The target was the Mth938-like domain-containing protein.

Target sequence: MKITHYSFGKIVVDGNEYTQDLIVFPDKIFPSWWRKEGHCLCIEDLAEVLKNNVNILVVGTGAYERMRVPASLIEELKQKGIETFVSNTEKAVDLFNQFMDEGKNVAGAFHLTC

Starting nanobody (numbered sequentially along the chain): DVQLVESGGGLVQPGGSLRLSCAASGRTFSLLNMGWFRQAPGKEREFVVAILPDGGTDDAVSLEGRFTISRDNAKNTVYLQINSLRPEDTAVYYCASSNILLESSARQAEEYLYWGQGTLVTVSS

Backbone model:
């Protein structure tokens, strides 16, 4: 799985274009990622990540960093064996690709707009 | 887990300089936001300076550029150079790190996941 483009509201993964928030796994995509509260990430929003037994999560908070990720959530994920990194979505895409290039078991959860 | 250990604190004279070190454990040091905070007796912890993975830095304007952060990824170490020390700089200085890599979060203590135990800097009056 490789992300070749990101811009506000659009991401291209393995040649396929997506315009809704999504979770990218090494071998599949969860294409309509919906969150309970659009501005603040919680553990319930990450059920698909937990089911897929990844070791690293990269969270893209939007082009303008409008989605908040509490430090307590990152700590909870770490206790479940998931190291989590949070950045704006452009940088998150780059970090996801870097972990994929290193052969890591990484998921990317991307908010595509604000 | 990231463990952070500060060193280099001590008693200094006003106008002097001091260099603090923060040794970090873990394989992801180069990917983390690193910051320095301080807490004077009876005061809230305050932001001093931060350095992002790309080398960008952010410092508290009120400190007038007297505090400079740097990092050495080969040694897993962050430094704080403090110049022109004043009695009001007396505080416990804390090193902190975060996987929250947002520029908007770099000044916010609650966005830092791992903290050292602190090193005391005392500036004689």
């Amino acid at each position: 799985m490789k992300i070749t483009h990101y811009s506000f509201g659009k991401i291209v993964v393995d040649g396929n274009e997506y315009t809704q928030d999504l979770i990218v796994f090494p071998d599949k995509i969860f294409p309509s990622w919906w969150r309970k509260e659009g501005h603040c990430l919680c553990i319930e929003d990450l059920a698909e990540v937990l089911k897929n037994n990844v070791n690293i999560l990269v969270v893209g908070t939007g082009a303008y960093e409008r989605m908040r990720v509490p430090a307590s959530l990152i700590e909870e994920l770490k206790q479940k064996g998931i190291e989590t990194f949070v950045s704006n979505t452009e940088k998150a895409v780059d970090l996801f690709n870097q972990f994929m290039d290193e052969g890591k078991n990484v998921a990317g959860a991307f908010h595509l707009t604000c | 887990d990231v463990q952070l250990v500060e060193s280099g604190g001590g008693l200094v004279q006003p106008g002097g300089s001091l260099r603090l070190s923060c040794a970090a454990s873990g394989r992801t040091f180069s990917l983390l936001n690193m910051g320095w905070f301080r807490q004077a007796p009876g005061k809230e912890r305050e932001f001093v300076v931060a350095i992002l993975p790309d080398g960008g830095t952010d410092d508290a304007v009120s400190l007038e550029g007297r505090f400079t952060i740097s990092r050495d990824n080969a040694k897993n170490t962050v430094y704080l150079q403090i110049n022109s020390l004043r009695p009001e700089d007396t505080a416990v200085y804390y090193c902190a790190s975060s996987n929250i890599l947002l520029e908007s979060s770099a000044r916010q203590a609650e966005e830092y996941l791992y903290w050292g135990q602190g090193t005391l800097v005392t500036v004689s009056s």

All structures and binding effects described here were predicted by computation, not measured in a laboratory.

For the first variant, N99T with L101F, the computation gave far weaker binding than for the starting design, which remained the template. Both replacements lay in a stretch of CDR3 that ran along a target strand. The binder's Asn99 hydrogen-bonded to the backbone of target Thr84 and rested on Phe85, while Asn99 and Leu101 each paired backbone to backbone with target Val86. Thr99 and Phe101 kept these hydrogen bonds, but the new ring lay against target Phe85 and Ser87, whereas the leucine had packed against Val86. That shift may have mattered, though the two replacements could not be judged separately.

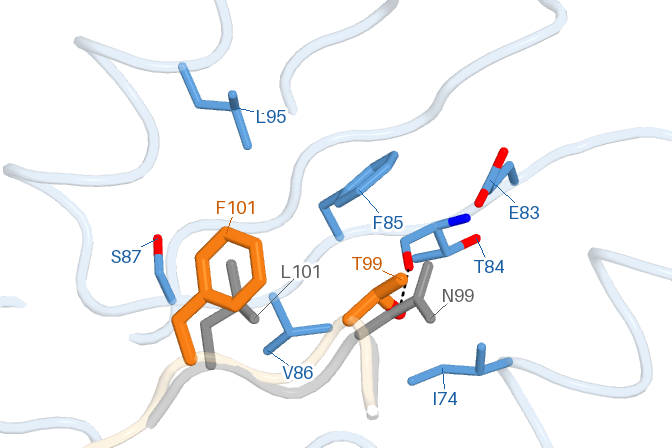
N99T and L101F near target Thr84, Phe85, Val86 and Ser87, with old side chains in gray, new ones in orange and target residues in blue. In every panel, a dashed line is a polar contact in that particular model; the description keeps to bonds found in a majority of the models.

Against the target, the N99Q form was predicted to perform far worse than the template. Glutamine keeps the amide of asparagine and extends it by one methylene group. The variant could not be placed reliably on the target, so there were no new contacts to explain why so modest a change cost so much.

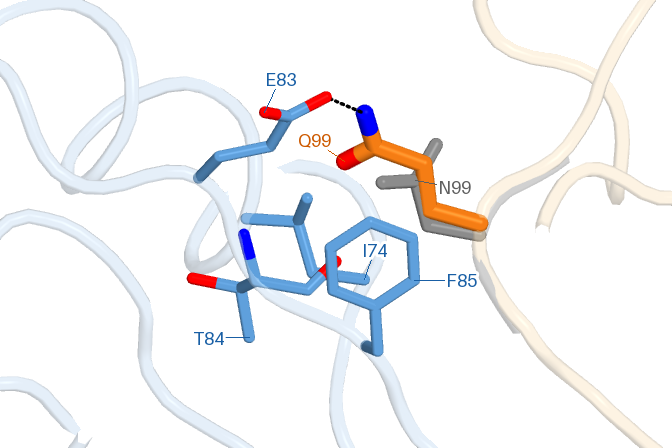
N99Q beside target Ile74, Glu83, Thr84 and Phe85.

With N99Q, Q108R and E111D made together, recognition of the target was expected to improve, and this variant became the template. Here Gln99 reproduced the contacts of asparagine with target Thr84, Phe85 and Val86. Further along CDR3, Arg108 came near the like-charged target Arg68, where Gln108 had made no lasting contact, and Asp111 gave up the faint touch of Glu111 on target Val69. The binder's Asp1 also no longer sat close to the negative target Glu75. These contacts did not clearly explain the gain. Since N99Q alone had fared badly, its effect evidently depended on one or both of its companions.

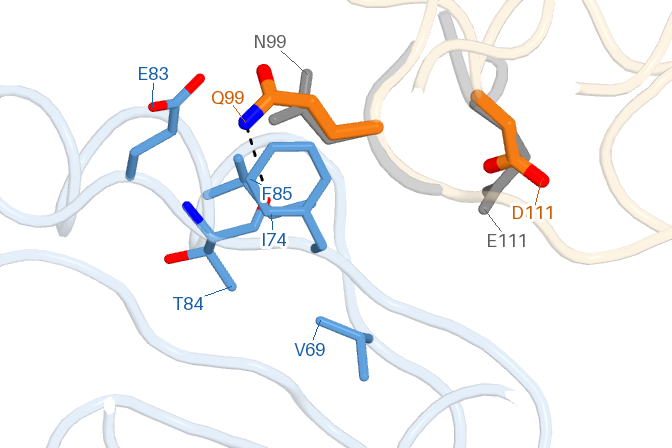
N99Q and E111D with target Val69, Ile74, Thr84 and Phe85.

When L32P, I100T and L101K were assessed together, the binder was predicted to underperform the template by a wide margin. In the template, Leu32 of CDR1 only grazed target Phe85, but Ile100 sat against target Ala71, Ile74 and Val86, and Leu101 also covered Val86. The variant gave no dependable binding arrangement. Polar and charged side chains would plausibly suit this nonpolar surface poorly, and proline may also have distorted CDR1.

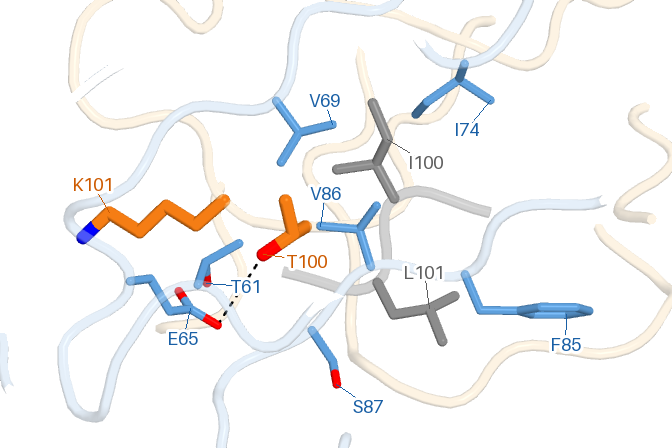
I100T and L101K among target Val69, Ile74, Phe85, Val86 and Ser87.

Computed binding for I100L with L102F was weaker than for the template. Leu100 still met target Ile74 and Val86 but lost Ala71. Phe102 retained the leucine's contacts with target Glu65, Val86 and Ser87 and added Thr61. Elsewhere, the binder's Thr28 gained a hydrogen bond and packing with target Glu83, and its Leu101 reached target Phe85, while its Asp54 lost a salt bridge to target Lys91. The added contacts did not amount to a better fit.

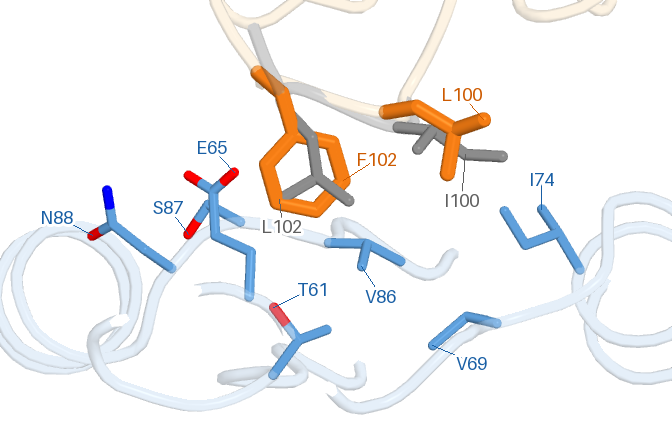
I100L and L102F with target Thr61, Glu65, Ile74, Val86 and Ser87.

The L102R form performed far worse against the target than the template did in the prediction. Arg102 lay along target Glu65 and hydrogen-bonded to its backbone, but formed no salt bridge and gave up the leucine's packing against target Val86 and Ser87. Despite the nearby acid, this site seemed to favor nonpolar packing over a complementary charge.

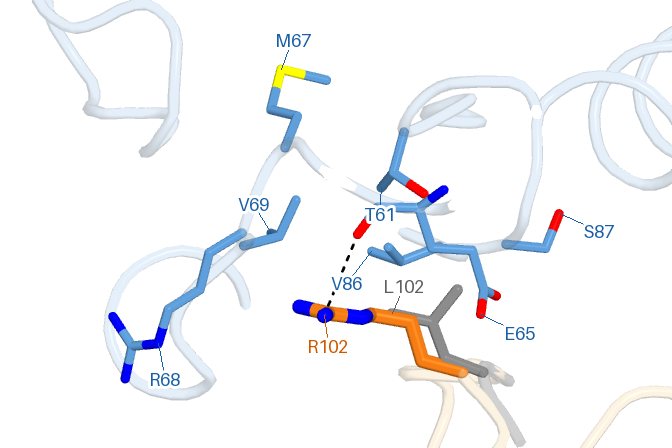
L102R near target Thr61, Glu65, Met67, Val86 and Ser87.

With L102F alone, recognition of the target was expected to deteriorate. The ring again added target Thr61 to the contacts that leucine had made, and the binder's Thr28 again hydrogen-bonded to target Glu83. This replacement was thus enough to cause a loss without I100L. Hydrophobicity alone apparently did not satisfy position 102, where a broad, rigid ring may have fitted less comfortably than leucine.

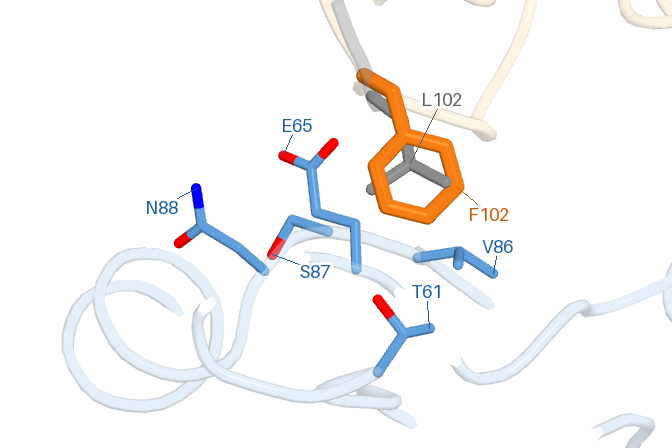
L102F beside target Thr61, Glu65, Val86, Ser87 and Asn88.

Assessed with D54N and I100L, the binder fell below the template in predicted binding. Changing the carboxylate of CDR2 residue Asp54 to a neutral amide removed its salt bridge with target Lys91. Leu100 this time kept target Ala71, Ile74 and Val86 and also reached Val69. The lost charge pair was a plausible cause, but the altered branching at position 100 could have contributed as well.

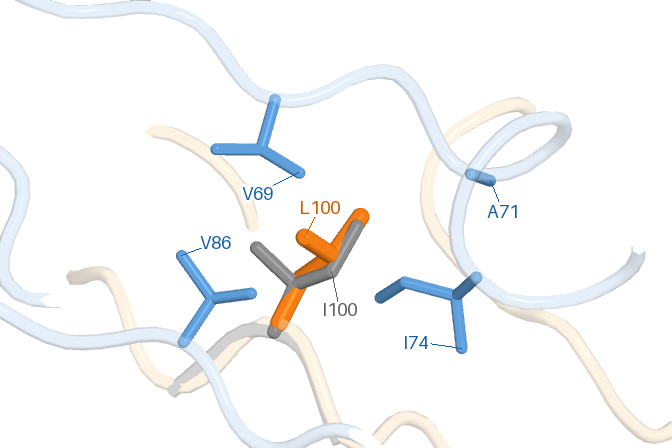
I100L among target Val69, Ala71, Ile74 and Val86.

For Q99G, I100V and L102S together, the computation gave far weaker binding. All three replacements shortened side chains that had packed along the target strand: Gln99 against Phe85, Ile100 against Val86 and the adjoining helix, and Leu102 against Val86 and Ser87. No trustworthy complex emerged. Less buried surface and a more flexible backbone at the glycine were reasonable, though unconfirmed, explanations.

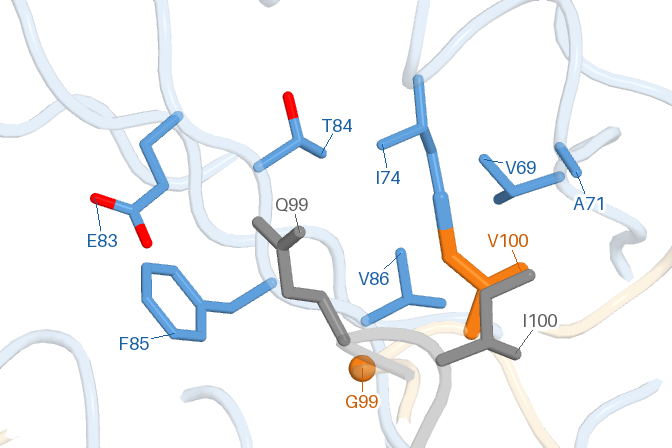
Q99G and I100V with target Ala71, Ile74, Thr84, Phe85 and Val86.

Against the target, the form carrying L101F and S105L was modelled as far worse than the template. Leu101 had held target Val86 through both backbone and side chain, whereas Ser105 of CDR3 had no regular partner on the target. The variant's placement was too uncertain to yield contacts. Both variants containing Phe101 had now done badly, which cast suspicion on the ring without isolating it.

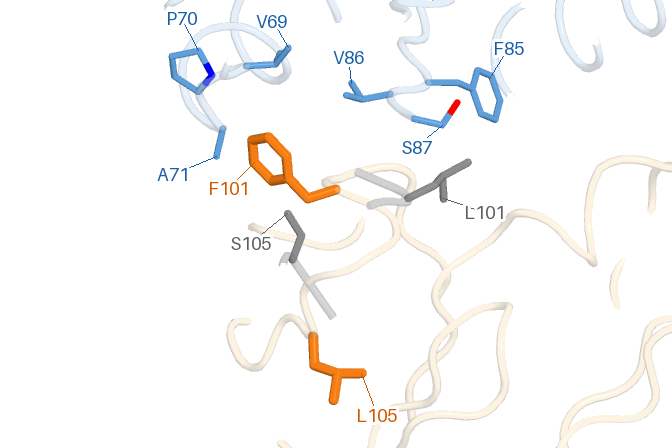
L101F and S105L near target Val69, Pro70, Phe85, Val86 and Ser87.

With E110L and Y114A, recognition of the target was expected to continue about unaltered, and the template was kept. In CDR3, Leu110 only brushed target Ala71, as Glu110 had. Tyr114 had hydrogen-bonded to target Lys78 in the starting design but scarcely reached it in this template, and alanine made no stable contact. The binder's Arg108 also ceased to lie near target Arg68. Neither original side chain appeared essential, unless opposing effects cancelled.

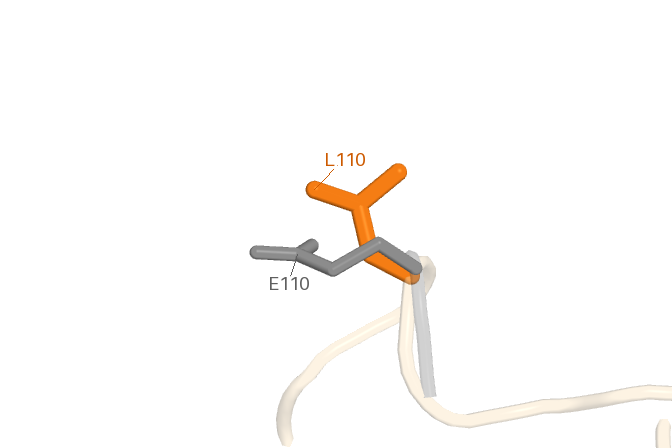
E110L, with no target residue near enough to be drawn.

When I100M and L102F were assessed, the binder was predicted to underperform the template. The unbranched Met100 still lay on Ala71 and Ile74 of the target helix but lost Val86, so it no longer spanned helix and strand as isoleucine had. Phe102 added target Thr61 as before. Because L102F was unfavorable by itself, the methionine's share of the loss remained unclear.

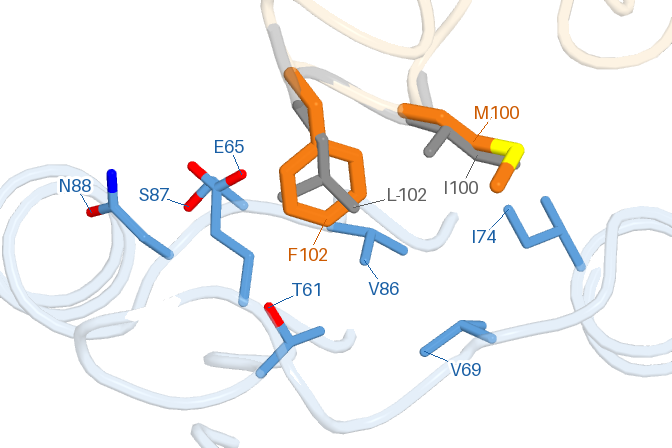
I100M and L102F with target Thr61, Glu65, Ile74, Val86 and Ser87.

Computed binding for L101G with L102E was far weaker than for the template. Gly101 preserved the backbone hydrogen bond to target Val86 but had no side chain to pack there. Glu102 hydrogen-bonded to target Thr61 and lay against Thr61, Glu65 and Ser87, losing Val86 and putting its negative charge beside that of Glu65. In CDR1, Leu31 lost target Phe99, and Arg27 came near the positive target Lys104. Reduced packing and charge repulsion probably outweighed the new hydrogen bond.

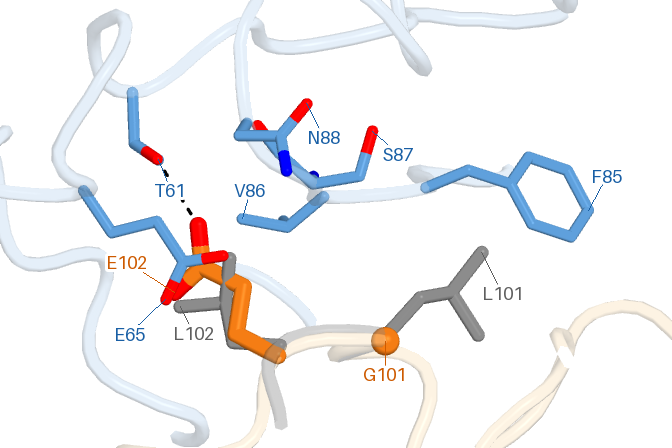
L101G and L102E near target Thr61, Glu65, Val86 and Ser87.

Against the target, the T28R form was predicted to perform better than the template, and it took over that role. Thr28 in CDR1 had packed only against target Phe85. The longer arginine extended across target Glu83, Phe85 and Phe99 and formed a salt bridge with Glu83. Its aliphatic stem likely suited the aromatic surface while its charged tip paired with the acid, apparently more than offsetting its closeness to target Lys104.

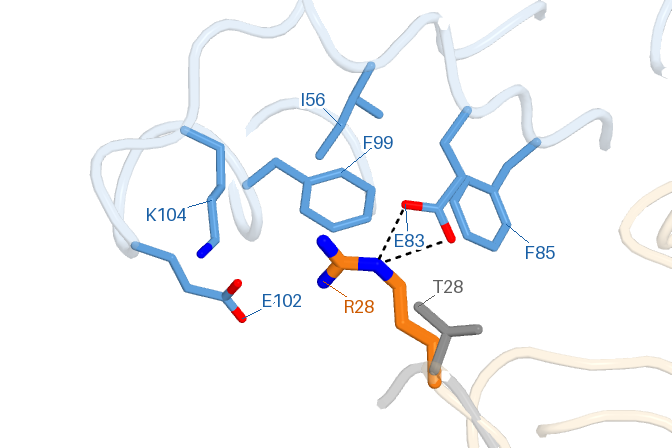
T28R with target Glu83, Phe85, Phe99 and Lys104.

With L31S and L101R, recognition of the target was expected to deteriorate sharply. In the template, Leu31 of CDR1 nestled against a hydrophobic cluster of target Phe85, Leu95 and Phe99, and Leu101 covered target Val86. The variant had no convincing bound structure. A small hydroxyl group and a charged side chain were presumably poor substitutes for these leucines, although their separate costs were unknown.

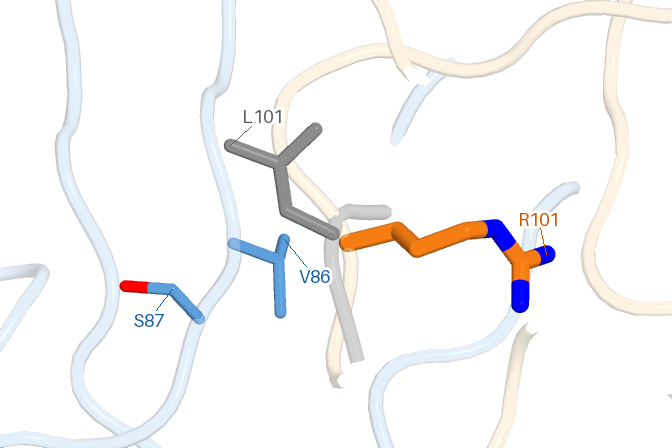
L101R beside target Val86 and Ser87.

Assessed with I100V and D111S, the binder fell far below the template in predicted binding. Valine, one carbon smaller than isoleucine, lost target Ala71 and only skimmed Ile74 and Val86. Asp111 formed a salt bridge with target Arg68 in this template, and serine abolished it. A new hydrogen bond from the backbone of the binder's Ser104 to target Glu65 did not compensate. Either the looser packing or the missing charge pair could have driven the decline.

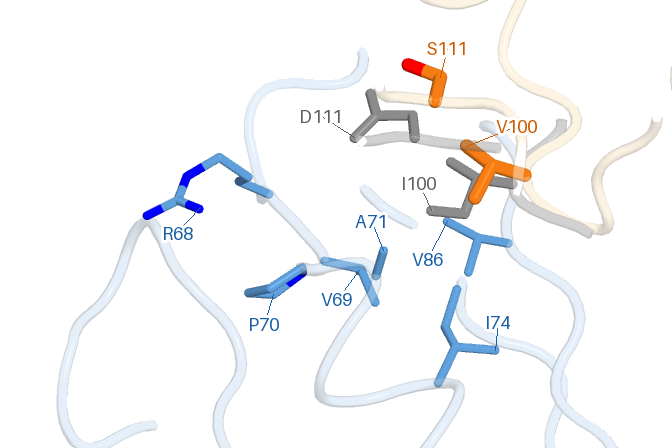
I100V and D111S with target Arg68, Ala71, Ile74 and Val86.

For L102R with D111E, the computation gave far weaker binding. Arg102 hydrogen-bonded to the backbones of target Glu65 and Met67 and still lay on Glu65, but abandoned the leucine's packing against Thr61, Val86 and Ser87. Glu111 kept the negative charge yet lost the salt bridge, making only glancing contact with target Arg68 and Val69. L102R alone had already caused a large drop, so the cost of the longer acid was uncertain.

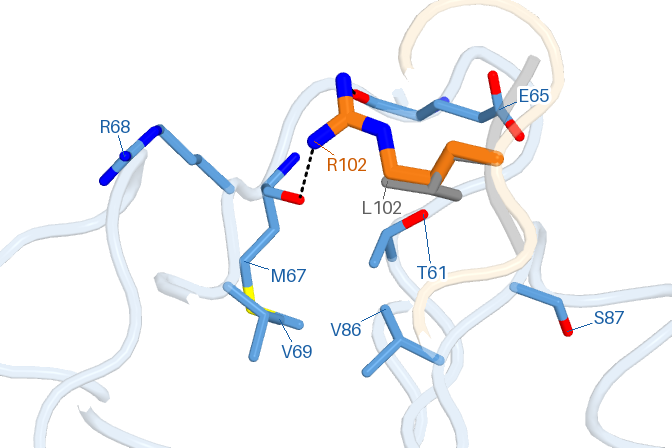
L102R among target Thr61, Glu65, Met67, Val86 and Ser87.

The form carrying Q99I and L102A was modelled as far worse against the target than the template. Isoleucine put a beta-branched, nonpolar side chain where Gln99 had met target Thr84 and Phe85. Alanine removed most of the side chain with which Leu102 had reached target Thr61, Glu65, Val86 and Ser87. Either could have disturbed the fit along the strand, but the complex was too poorly defined to tell.

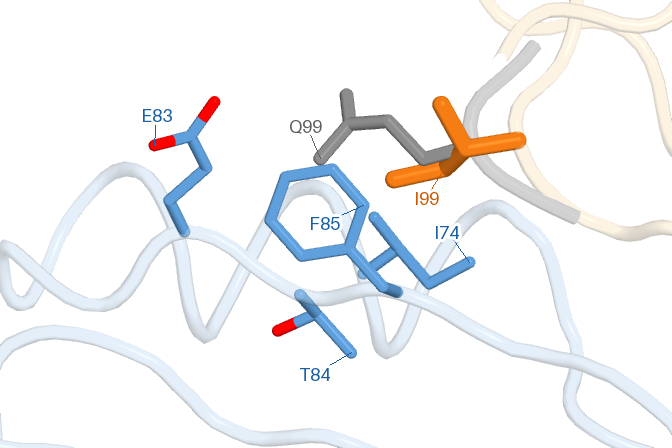
Q99I beside target Ile74, Glu83, Thr84 and Phe85.

With N33T and D58V, recognition of the target was expected to improve, and both replacements were kept. Neither position 33 in CDR1 nor position 58 in CDR2 made a persistent target contact before or after, and the binder's Leu102 lost its packing against target Thr61 and Val86. The contacts therefore did not explain the gain, though an indirect effect on loop shape was possible.

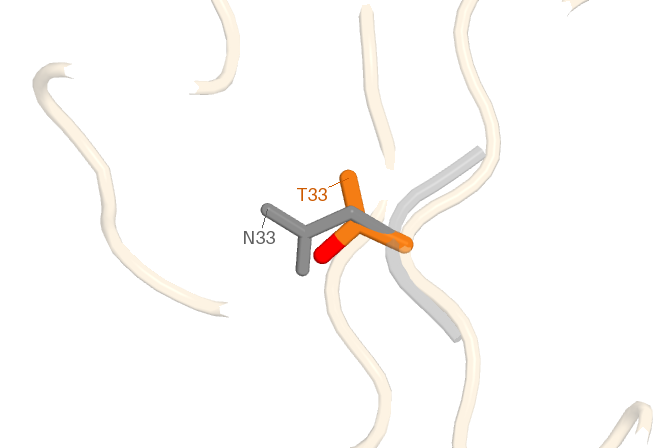
N33T, with no target residue close enough to be shown.

That variant was the best design overall, with predicted binding far better than that of the starting nanobody. It carried T28R, N33T, D58V, N99Q, Q108R and E111D.

Final sequence: DVQLVESGGGLVQPGGSLRLSCAASGRRFSLLTMGWFRQAPGKEREFVVAILPDGGTVDAVSLEGRFTISRDNAKNTVYLQINSLRPEDTAVYYCASSQILLESSARRAEDYLYWGQGTLVTVSS

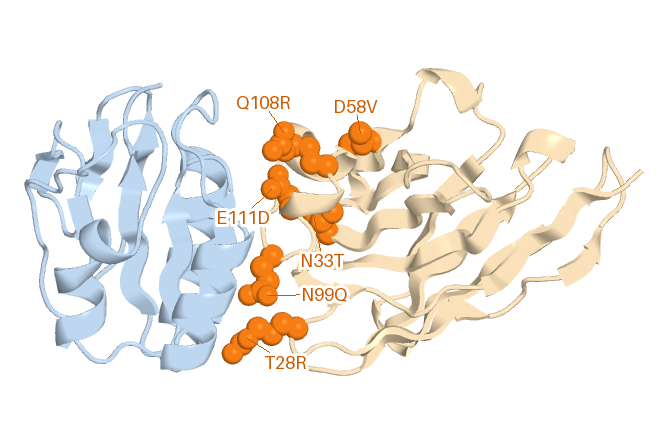
The whole final complex, with the target in pale blue, the binder in pale orange and side chains that differ from the start as orange spheres.

Taken together, the predictions favored a binder whose CDR3 residues 99 to 102 lay along the target strand from Thr84 to Ser87, paired with the backbone of Val86 and covered the surrounding surface with aliphatic side chains. Isoleucine was preferred at 100, between target Ala71, Ile74 and Val86, with the binder's Leu113 on the same helix, and leucine was preferred at 101 and 102. Every variant that altered positions 100 to 102 lost ground, although only at 102 were replacements tested alone. Position 99 accommodated an amide, with glutamine favored only in the company of Arg108 and Asp111.

Around this core, the predictions favored Leu31 on the target's Phe85, Leu95 and Phe99 cluster, and Arg28 for combining packing with a salt bridge to target Glu83. The best design also held aspartates at 54 and 111, opposite target Lys91 and Arg68, and benefited from the Thr33 and Val58 pair without direct contact, while positions 110 and 114 appeared tolerant. The changes to avoid were charged, aromatic or smaller side chains in the CDR3 core, even where they offered extra contacts or hydrogen bonds.